# Design review: an antibody Fv against ThiS

The starting design was an antibody Fv modelled against the sulfur carrier protein ThiS from a BD1-7 clade bacterium.

Target sequence: MIDVSINDQKRTFDGPLSIEAVLEETGYEARKVAVAINTNFVPRSGYAEAIIKAGDKIDILAAVQGG

Starting design: VH: QVQLQQSGGGSVKPGGSLKLSCSASGFKVINSAMSWVRQTPEKRLEWVASMYVDGNIKYPDTVKGRFTISRDTVKNIVYLQMSSLRSEDTAMYYCVRIRRSESYWGQGTTVTVSS VL: DVLLTQTPLSLPVSLGEQASISCRSSQSLVDSGRKNNLEWYLQKPGQSPKLLIYKVSNRASGVPDRFSGSGSGTDFTLKISRVEAEDLGIYYCFQRGYSPWTFGGGTKLEIK

Modelled complex:
Amino acid sequence: MIDVSINDQKRTFDGPLSIEAVLEETGYEARKVAVAINTNFVPRSGYAEAIIKAGDKIDILAAVQGG
Amino acid sequence: QVQLQQSGGGSVKPGGSLKLSCSASGFKVINSAMSWVRQTPEKRLEWVASMYVDGNIKYPDTVKGRFTISRDTVKNIVYLQMSSLRSEDTAMYYCVRIRRSESYWGQGTTVTVSS
Amino acid sequence: DVLLTQTPLSLPVSLGEQASISCRSSQSLVDSGRKNNLEWYLQKPGQSPKLLIYKVSNRASGVPDRFSGSGSGTDFTLKISRVEAEDLGIYYCFQRGYSPWTFGGGTKLEIK
């Protein structure tokens, strides 16, 4: 079990997840958000490789990507 | 091991209501996105509801306003409340946990809506 | 909505033959910075659908290597190099990159 915060709310997952997987579990569309882990921006191209760890602070902010 | 055990189906007349249950084991539903998918008699698969970890809910327009997904995080159960049922809602309803490389489906519950 | 069109609708084969199933999407499944979110499922008679392939070409755990997926954008293919009796059933492609999530219409693999 891994405990993190997402937008200042405590969340628990049953194993390590990538940011891509976190977005799927929380219902965010990757193309519509910006993500930071512990204040460090995660580029969209890195979502599949950015693995969350226990104690991480994750910020998911609305962003609109133009066509 | 992840298991999804379903119950609650049956036959109703048009305009009726049913509530489906999906009991989860091997994980906690509060920590996972959960979905419902139905299979029509013609074997078409249709997504009908998702509830996400943060409590966000999505429905396709075909069921929006008539179906409600909910969960009981103490009993570890996901529900699908169906109302204003139509004959086209006749299907096998599956409770589903979709993860990137994994997909877990319940055994299915038959709903029949007919005069 | 994203329409997934599968061909053929029915695919009779002899055991040991190769099978090929096509799935065409009405919209590109590629997005900037993301991979195609195209999956393949097999539903054997009397069973729930089971995941075979995720993200176009990755086999799910326990799926034999005679199953392979390929494609990009709008055109996707599932191939079975040598069909076995346990492979019979209905195959579905599935996308969950766009809401609503949509499935292809199914391809029934059956013995000639």

Numbering is sequential along each chain. Binder residues carry VH or VL, and unprefixed residues belong to the target.

The Fv sat over an acidic helix and its neighbouring loops. VH A33 and VH V53 hydrogen-bonded to E25 through their backbones, while VH Y52 lay along E24 to G27. Around them, basic side chains paired with D14, E20, E24 and E25. All structures and binding outcomes here are computational estimates, with none measured experimentally.

## 1. VH R99T + VL S32A + VL R96H

VH R99 formed salt bridges with D14 and E25, VL S32 grazed R44, and VL R96 paired with E24. Computed binding went down. No reliable pose emerged, but removing positive charges from an acidic site is a plausible cause.

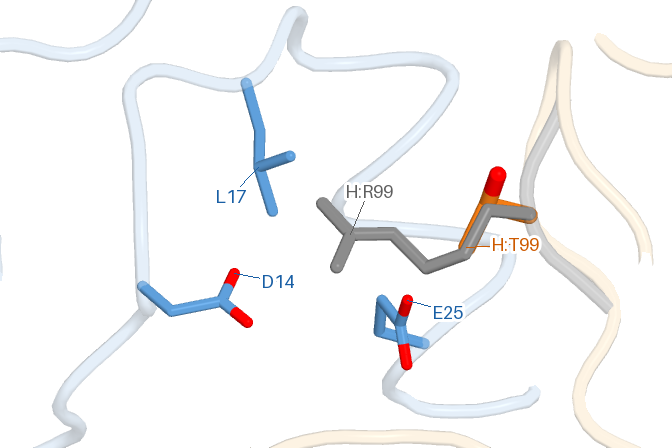
VH R99T is overlaid on the earlier pose near D14, L17 and E25, with the old side chain gray, the new one orange and target residues blue. Here and below, any dashes link polar atoms that lie close in one sampled model; the discussion ignores those that don't recur across predictions.

## 2. VH S32K + VH V53F + VH R97Y

VH S32 brushed E25, VH V53 bonded to its backbone, and VH R97 paired with D14. The swaps were predicted to be harmful. The variant could not be placed confidently, so crowding near E25 and a lost salt bridge are only possibilities.

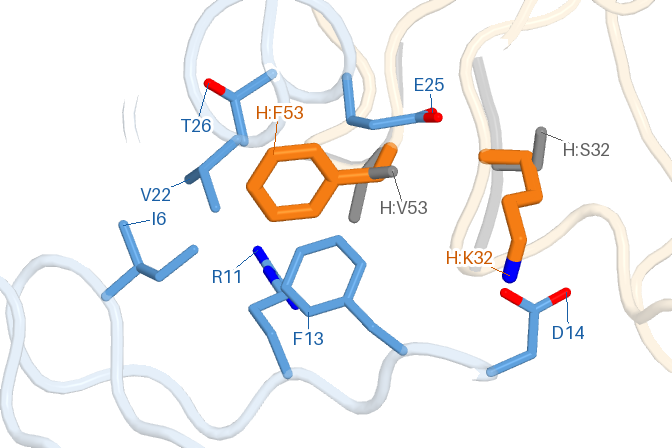
VH V53F + VH S32K are overlaid on the earlier pose near R11, F13 and E25.

## 3. VL G33L

VL G33 made marginal contact with S45. Predicted affinity stayed about the same, and the starting design was retained. Leucine reached A30, R44 and Y47, but VL D31 lost its salt bridge to R31, perhaps cancelling the gain.

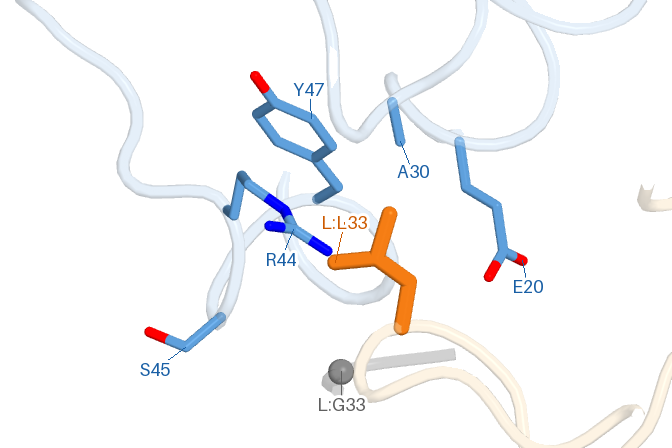
VL G33L is shown near A30, R44 and Y47, with the old binder overlaid on the new pose.

## 4. VH R100K

VH R100 rested against A21. The swap was predicted to be harmless but offered no clear gain and was not kept. Lysine paired with E20 while VH R99 lost its bridge to D14, suggesting an even trade.

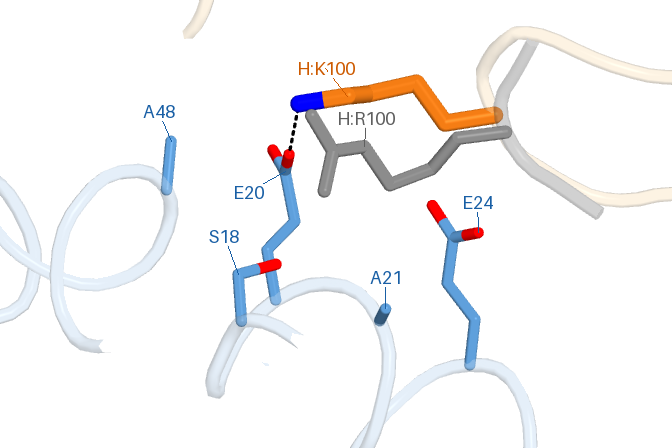
VH R100K is shown near E20, A21 and E24.

## 5. VH Y52P + VH R99L + VL R34N

VH Y52 covered E24 to G27, VH R99 bridged D14 and E25, and VL R34 touched A30. Predicted affinity decreased. There was no dependable pose, though lost charge or a proline-distorted loop could be responsible.

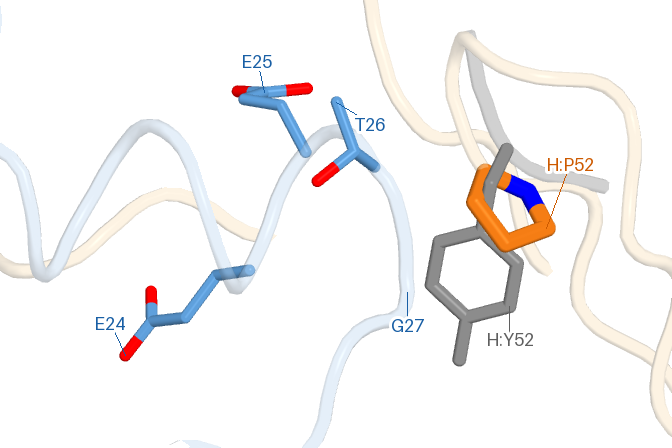
VH Y52P is overlaid on the earlier pose beside E24 to G27.

## 6. VL G97L

VL G97, in CDR-L3, had no consistent target contact. Computed binding went up sharply, making this the best design so far.

Leucine had no consistent contact either. Elsewhere, VL S32 settled against R44, and VL D31 left R31 and lay near the like-charged E20. These contacts do not explain the gain. Replacing a flexible glycine may have steadied the loop.

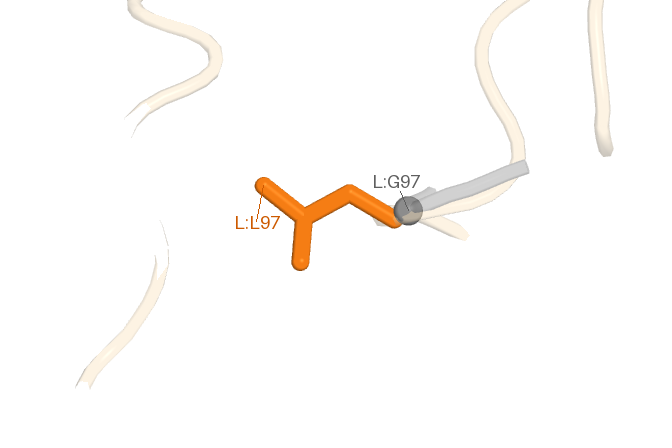
VL G97L is shown with no target residue close enough to draw.

## 7. VH N31L + VH A33P + VL S99N

VH N31 lay against T12, VH A33 hydrogen-bonded to E25, and VL S99 skimmed E29. The combination was predicted to be very harmful. No trustworthy pose resulted, but proline lacks a backbone amide hydrogen and may have broken the bond to E25.

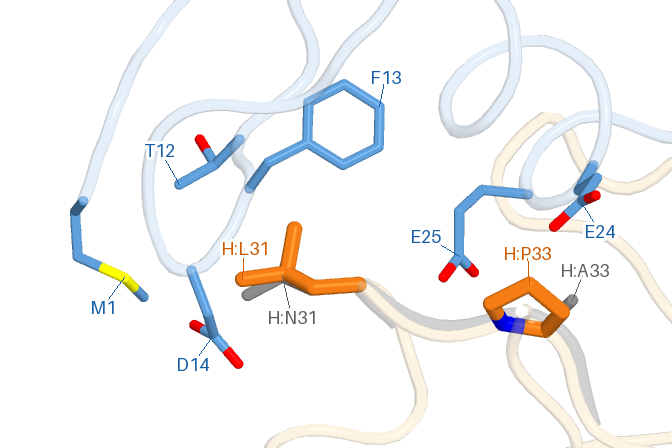
VH N31L + VH A33P are overlaid on the earlier pose near T12 and E25.

## 8. VH A33V + VH Y52G + VH R100G

VH A33 held E25, VH Y52 covered E25 to G27, and VH R100 now paired with E20. Predicted affinity decreased steeply. Without a reliable pose the cause is unclear, although two new glycines could have loosened the loops as well as removing contacts.

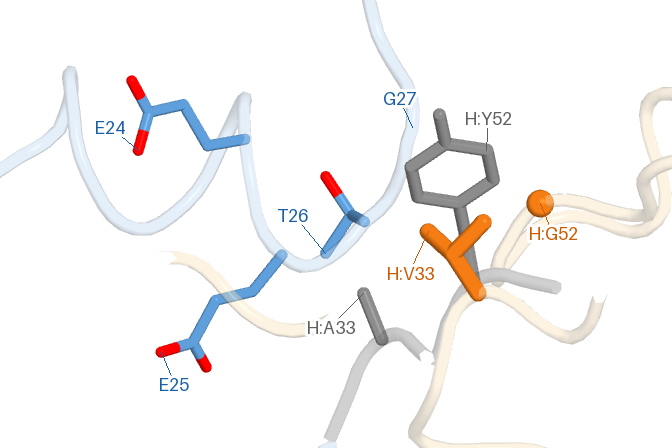
VH A33V + VH Y52G are shown beside E24 to G27.

## 9. VH N31T + VH V53I + VH R97T

VH N31 touched T12, VH V53 held E25, and VH R97 now only grazed D14. Computed binding went far down. The variant's placement was uncertain, and no single swap can be blamed.

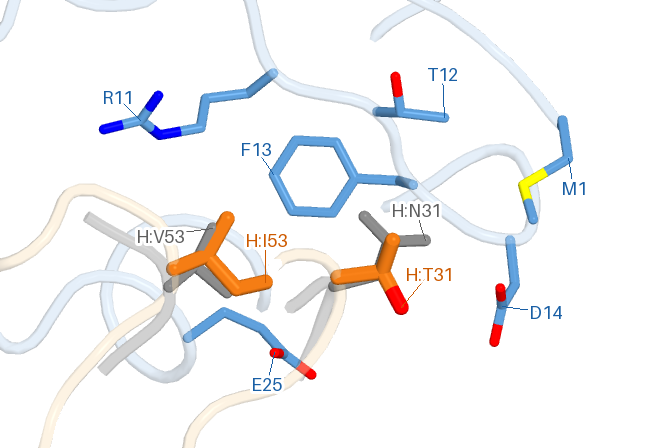
VH V53I + VH N31T are shown near R11, T12 and E25.

## 10. VH R99K + VL G33A + VL Y98F

VH R99 paired with E25, VL G33 brushed R44 and S45, and VL Y98 leaned on R31. These conservative swaps were predicted to diminish binding. Both new VL residues kept their contacts, but VH K99 scarcely reached E25, and VL K35 lost a bridge to E49. Arginine's longer reach and broader charged group may suit E25 better.

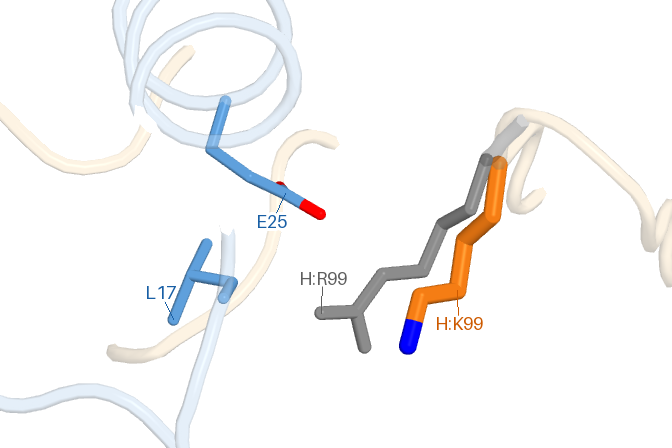
VH R99K is shown near L17 and E25.

## 11. VH Y52G + VH D54L + VL S32V

VH Y52 covered E25 to G27, VH D54 lightly touched R11, T26 and Y28, and VL S32 met R31 and R44. Predicted affinity increased, and all three swaps were carried forward.

VH L54 nestled against I6, N7, Q9 and T26, while VH I30 and VH N31 gained hydrogen bonds to R11 and T12 respectively. VH G52 made little contact, and VL V32 kept the same partners. Leucine probably suited this partly nonpolar patch better than aspartate, and removing the tyrosine may have allowed a closer approach, but neither was tested alone.

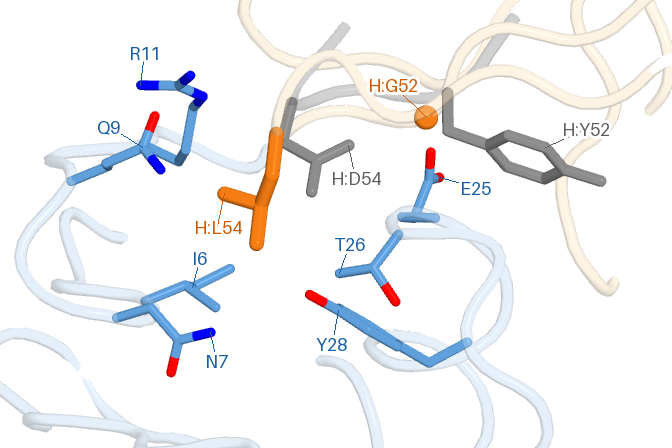
VH D54L + VH Y52G are shown near I6, N7, Q9 and T26.

## 12. VH V53I

VH V53 made backbone hydrogen bonds to R11 and E25 and rested on E25 and T26. Computed binding was essentially unchanged, so valine stayed. Isoleucine preserved both bonds and added packing against R11 and F13, suggesting that the backbone mattered more than extra bulk.

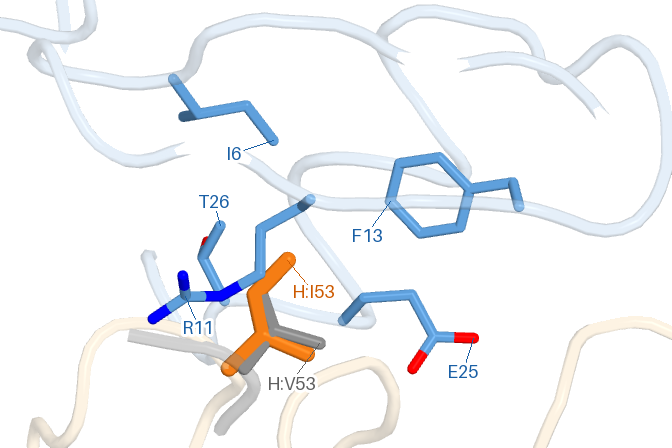
VH V53I is shown among R11, F13, E25 and T26.

## 13. VH A33L + VH N56L + VL K35R

VH A33 held E25, VH N56 bonded to the T26 backbone, and VL K35 now lacked a stable partner. The set was predicted to boost binding and became the best design so far.

VH L33 preserved the E25 bond, VH L56 lay against G27 and Y28, and VL R35 paired with E49. The new packing and salt bridge plausibly outweighed the lost hydrogen bond, though their shares are unknown.

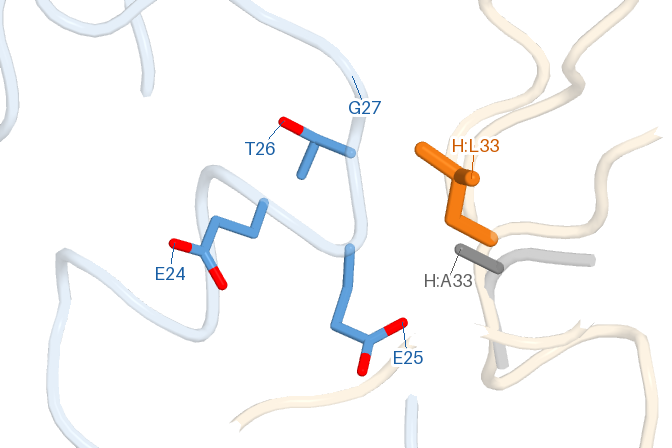
VH A33L is shown beside E24 to G27.

## 14. VH K58H + VL K55R + VL Y98W

VH K58 engaged E29 and the G27 backbone, VL K55 paired with E20, and VL Y98 touched R31. Computed binding went down. Tryptophan kept the R31 contact, but both lysines' polar interactions disappeared, as did the VL R35 bridge to E49. A new bridge from VH R100 to E24 apparently could not compensate.

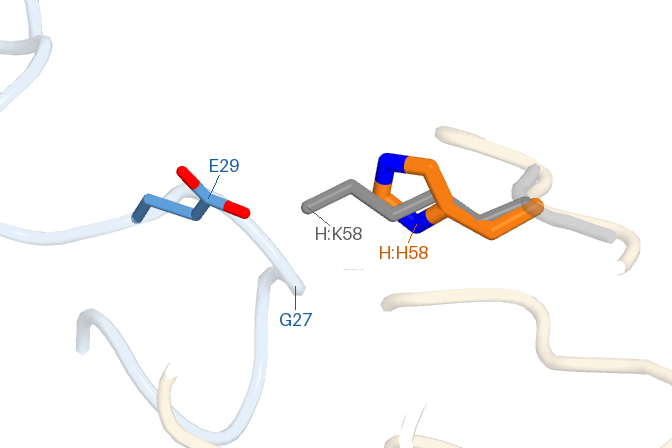
VH K58H is shown near G27 and E29.

## 15. VH N31M + VH L33H + VL L97E

VH N31 bonded to the T12 backbone, VH L33 held E25, and VL L97 grazed E29. Predicted affinity decreased greatly. Histidine kept the E25 bond, but methionine offered only packing, and VH I30 lost R11. Weaker anchoring on that strand, or a new negative charge near E29, may have contributed.

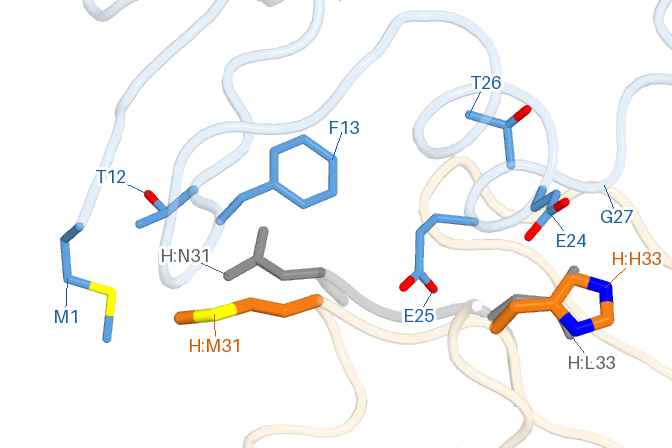
VH N31M + VH L33H are shown near M1, T12, F13 and E25.

## 16. VH V53I + VH K58L + VH R100P

VH V53 bonded to R11 and E25, VH K58 to G27 and E29, and VH R100 to the P16 backbone. The swaps were predicted to diminish binding severely. Isoleucine kept its bonds, whereas leucine and proline lost those of the basic residues. Since VH V53I alone had been neutral, the other two swaps are the likelier causes.

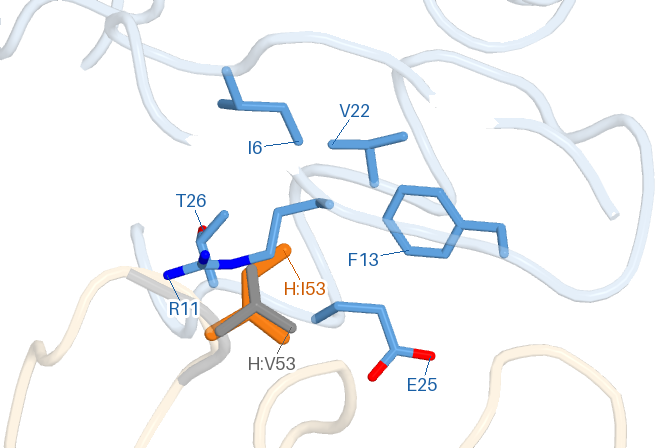
VH V53I is shown near R11, V22, E25 and T26.

## 17. VH N31D + VH L33W + VL V32S

VH N31 bonded to T12, VH L33 held E25, and VL V32 met A30, R31 and R44. Computed binding went down sharply. Aspartate retained the T12 bond, but tryptophan lost the backbone bond to E25, and serine merely brushed R31. The bulky ring may have displaced its loop while the smaller serine gave up packing.

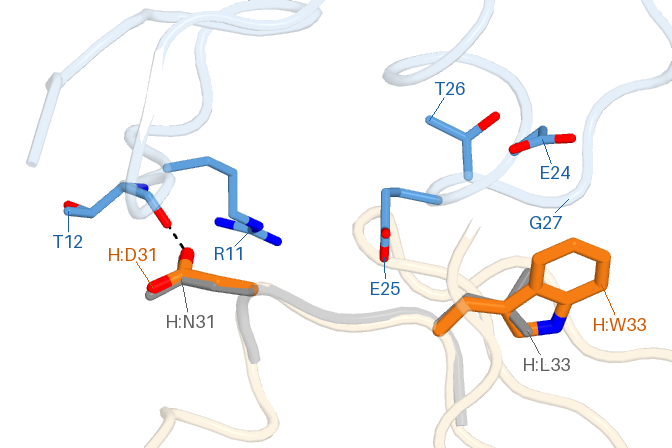
VH N31D + VH L33W are shown near T12, E24 and E25.

## The final design and what the target wants

The overall best design came from step 13, with a confidently modelled interface and far higher predicted affinity than the start. It carried VH A33L + VH Y52G + VH D54L + VH N56L + VL S32V + VL K35R + VL G97L.

Final design: VH: QVQLQQSGGGSVKPGGSLKLSCSASGFKVINSLMSWVRQTPEKRLEWVASMGVLGLIKYPDTVKGRFTISRDTVKNIVYLQMSSLRSEDTAMYYCVRIRRSESYWGQGTTVTVSS VL: DVLLTQTPLSLPVSLGEQASISCRSSQSLVDVGRRNNLEWYLQKPGQSPKLLIYKVSNRASGVPDRFSGSGSGTDFTLKISRVEAEDLGIYYCFQRLYSPWTFGGGTKLEIK

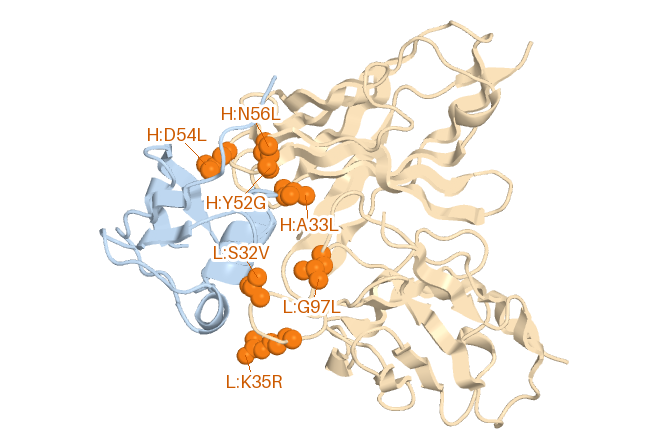
The final complex is shown with the target pale blue, the binder pale orange and changed side chains as orange spheres.

The predictions favor a core of hydrogen bonds, from the backbones of VH L33 and VH V53 to E25, and from VH I30 and VH N31 to R11 and T12. Around it they favor medium-sized aliphatic side chains: VH L54 against I6 and T26, VH L56 against Y28, and VL V32 against A30, R31 and R44. These arrived in groups, as did the small VH G52. Only VL L97 showed a predicted benefit on its own, despite hardly touching the target.

The acidic surface appears to want basic partners: VH R99 for D14 and E25, VH K58 for E29, VL K55 for E20, VL R96 for E24 and VL R35 for E49. Either arginine or lysine served at VH position 100.

On the evidence of grouped swaps, the predictions argue against stripping those charges, putting proline into the contact loops or placing tryptophan at VH position 33. They also caution against assuming that lysine and arginine are interchangeable at every position.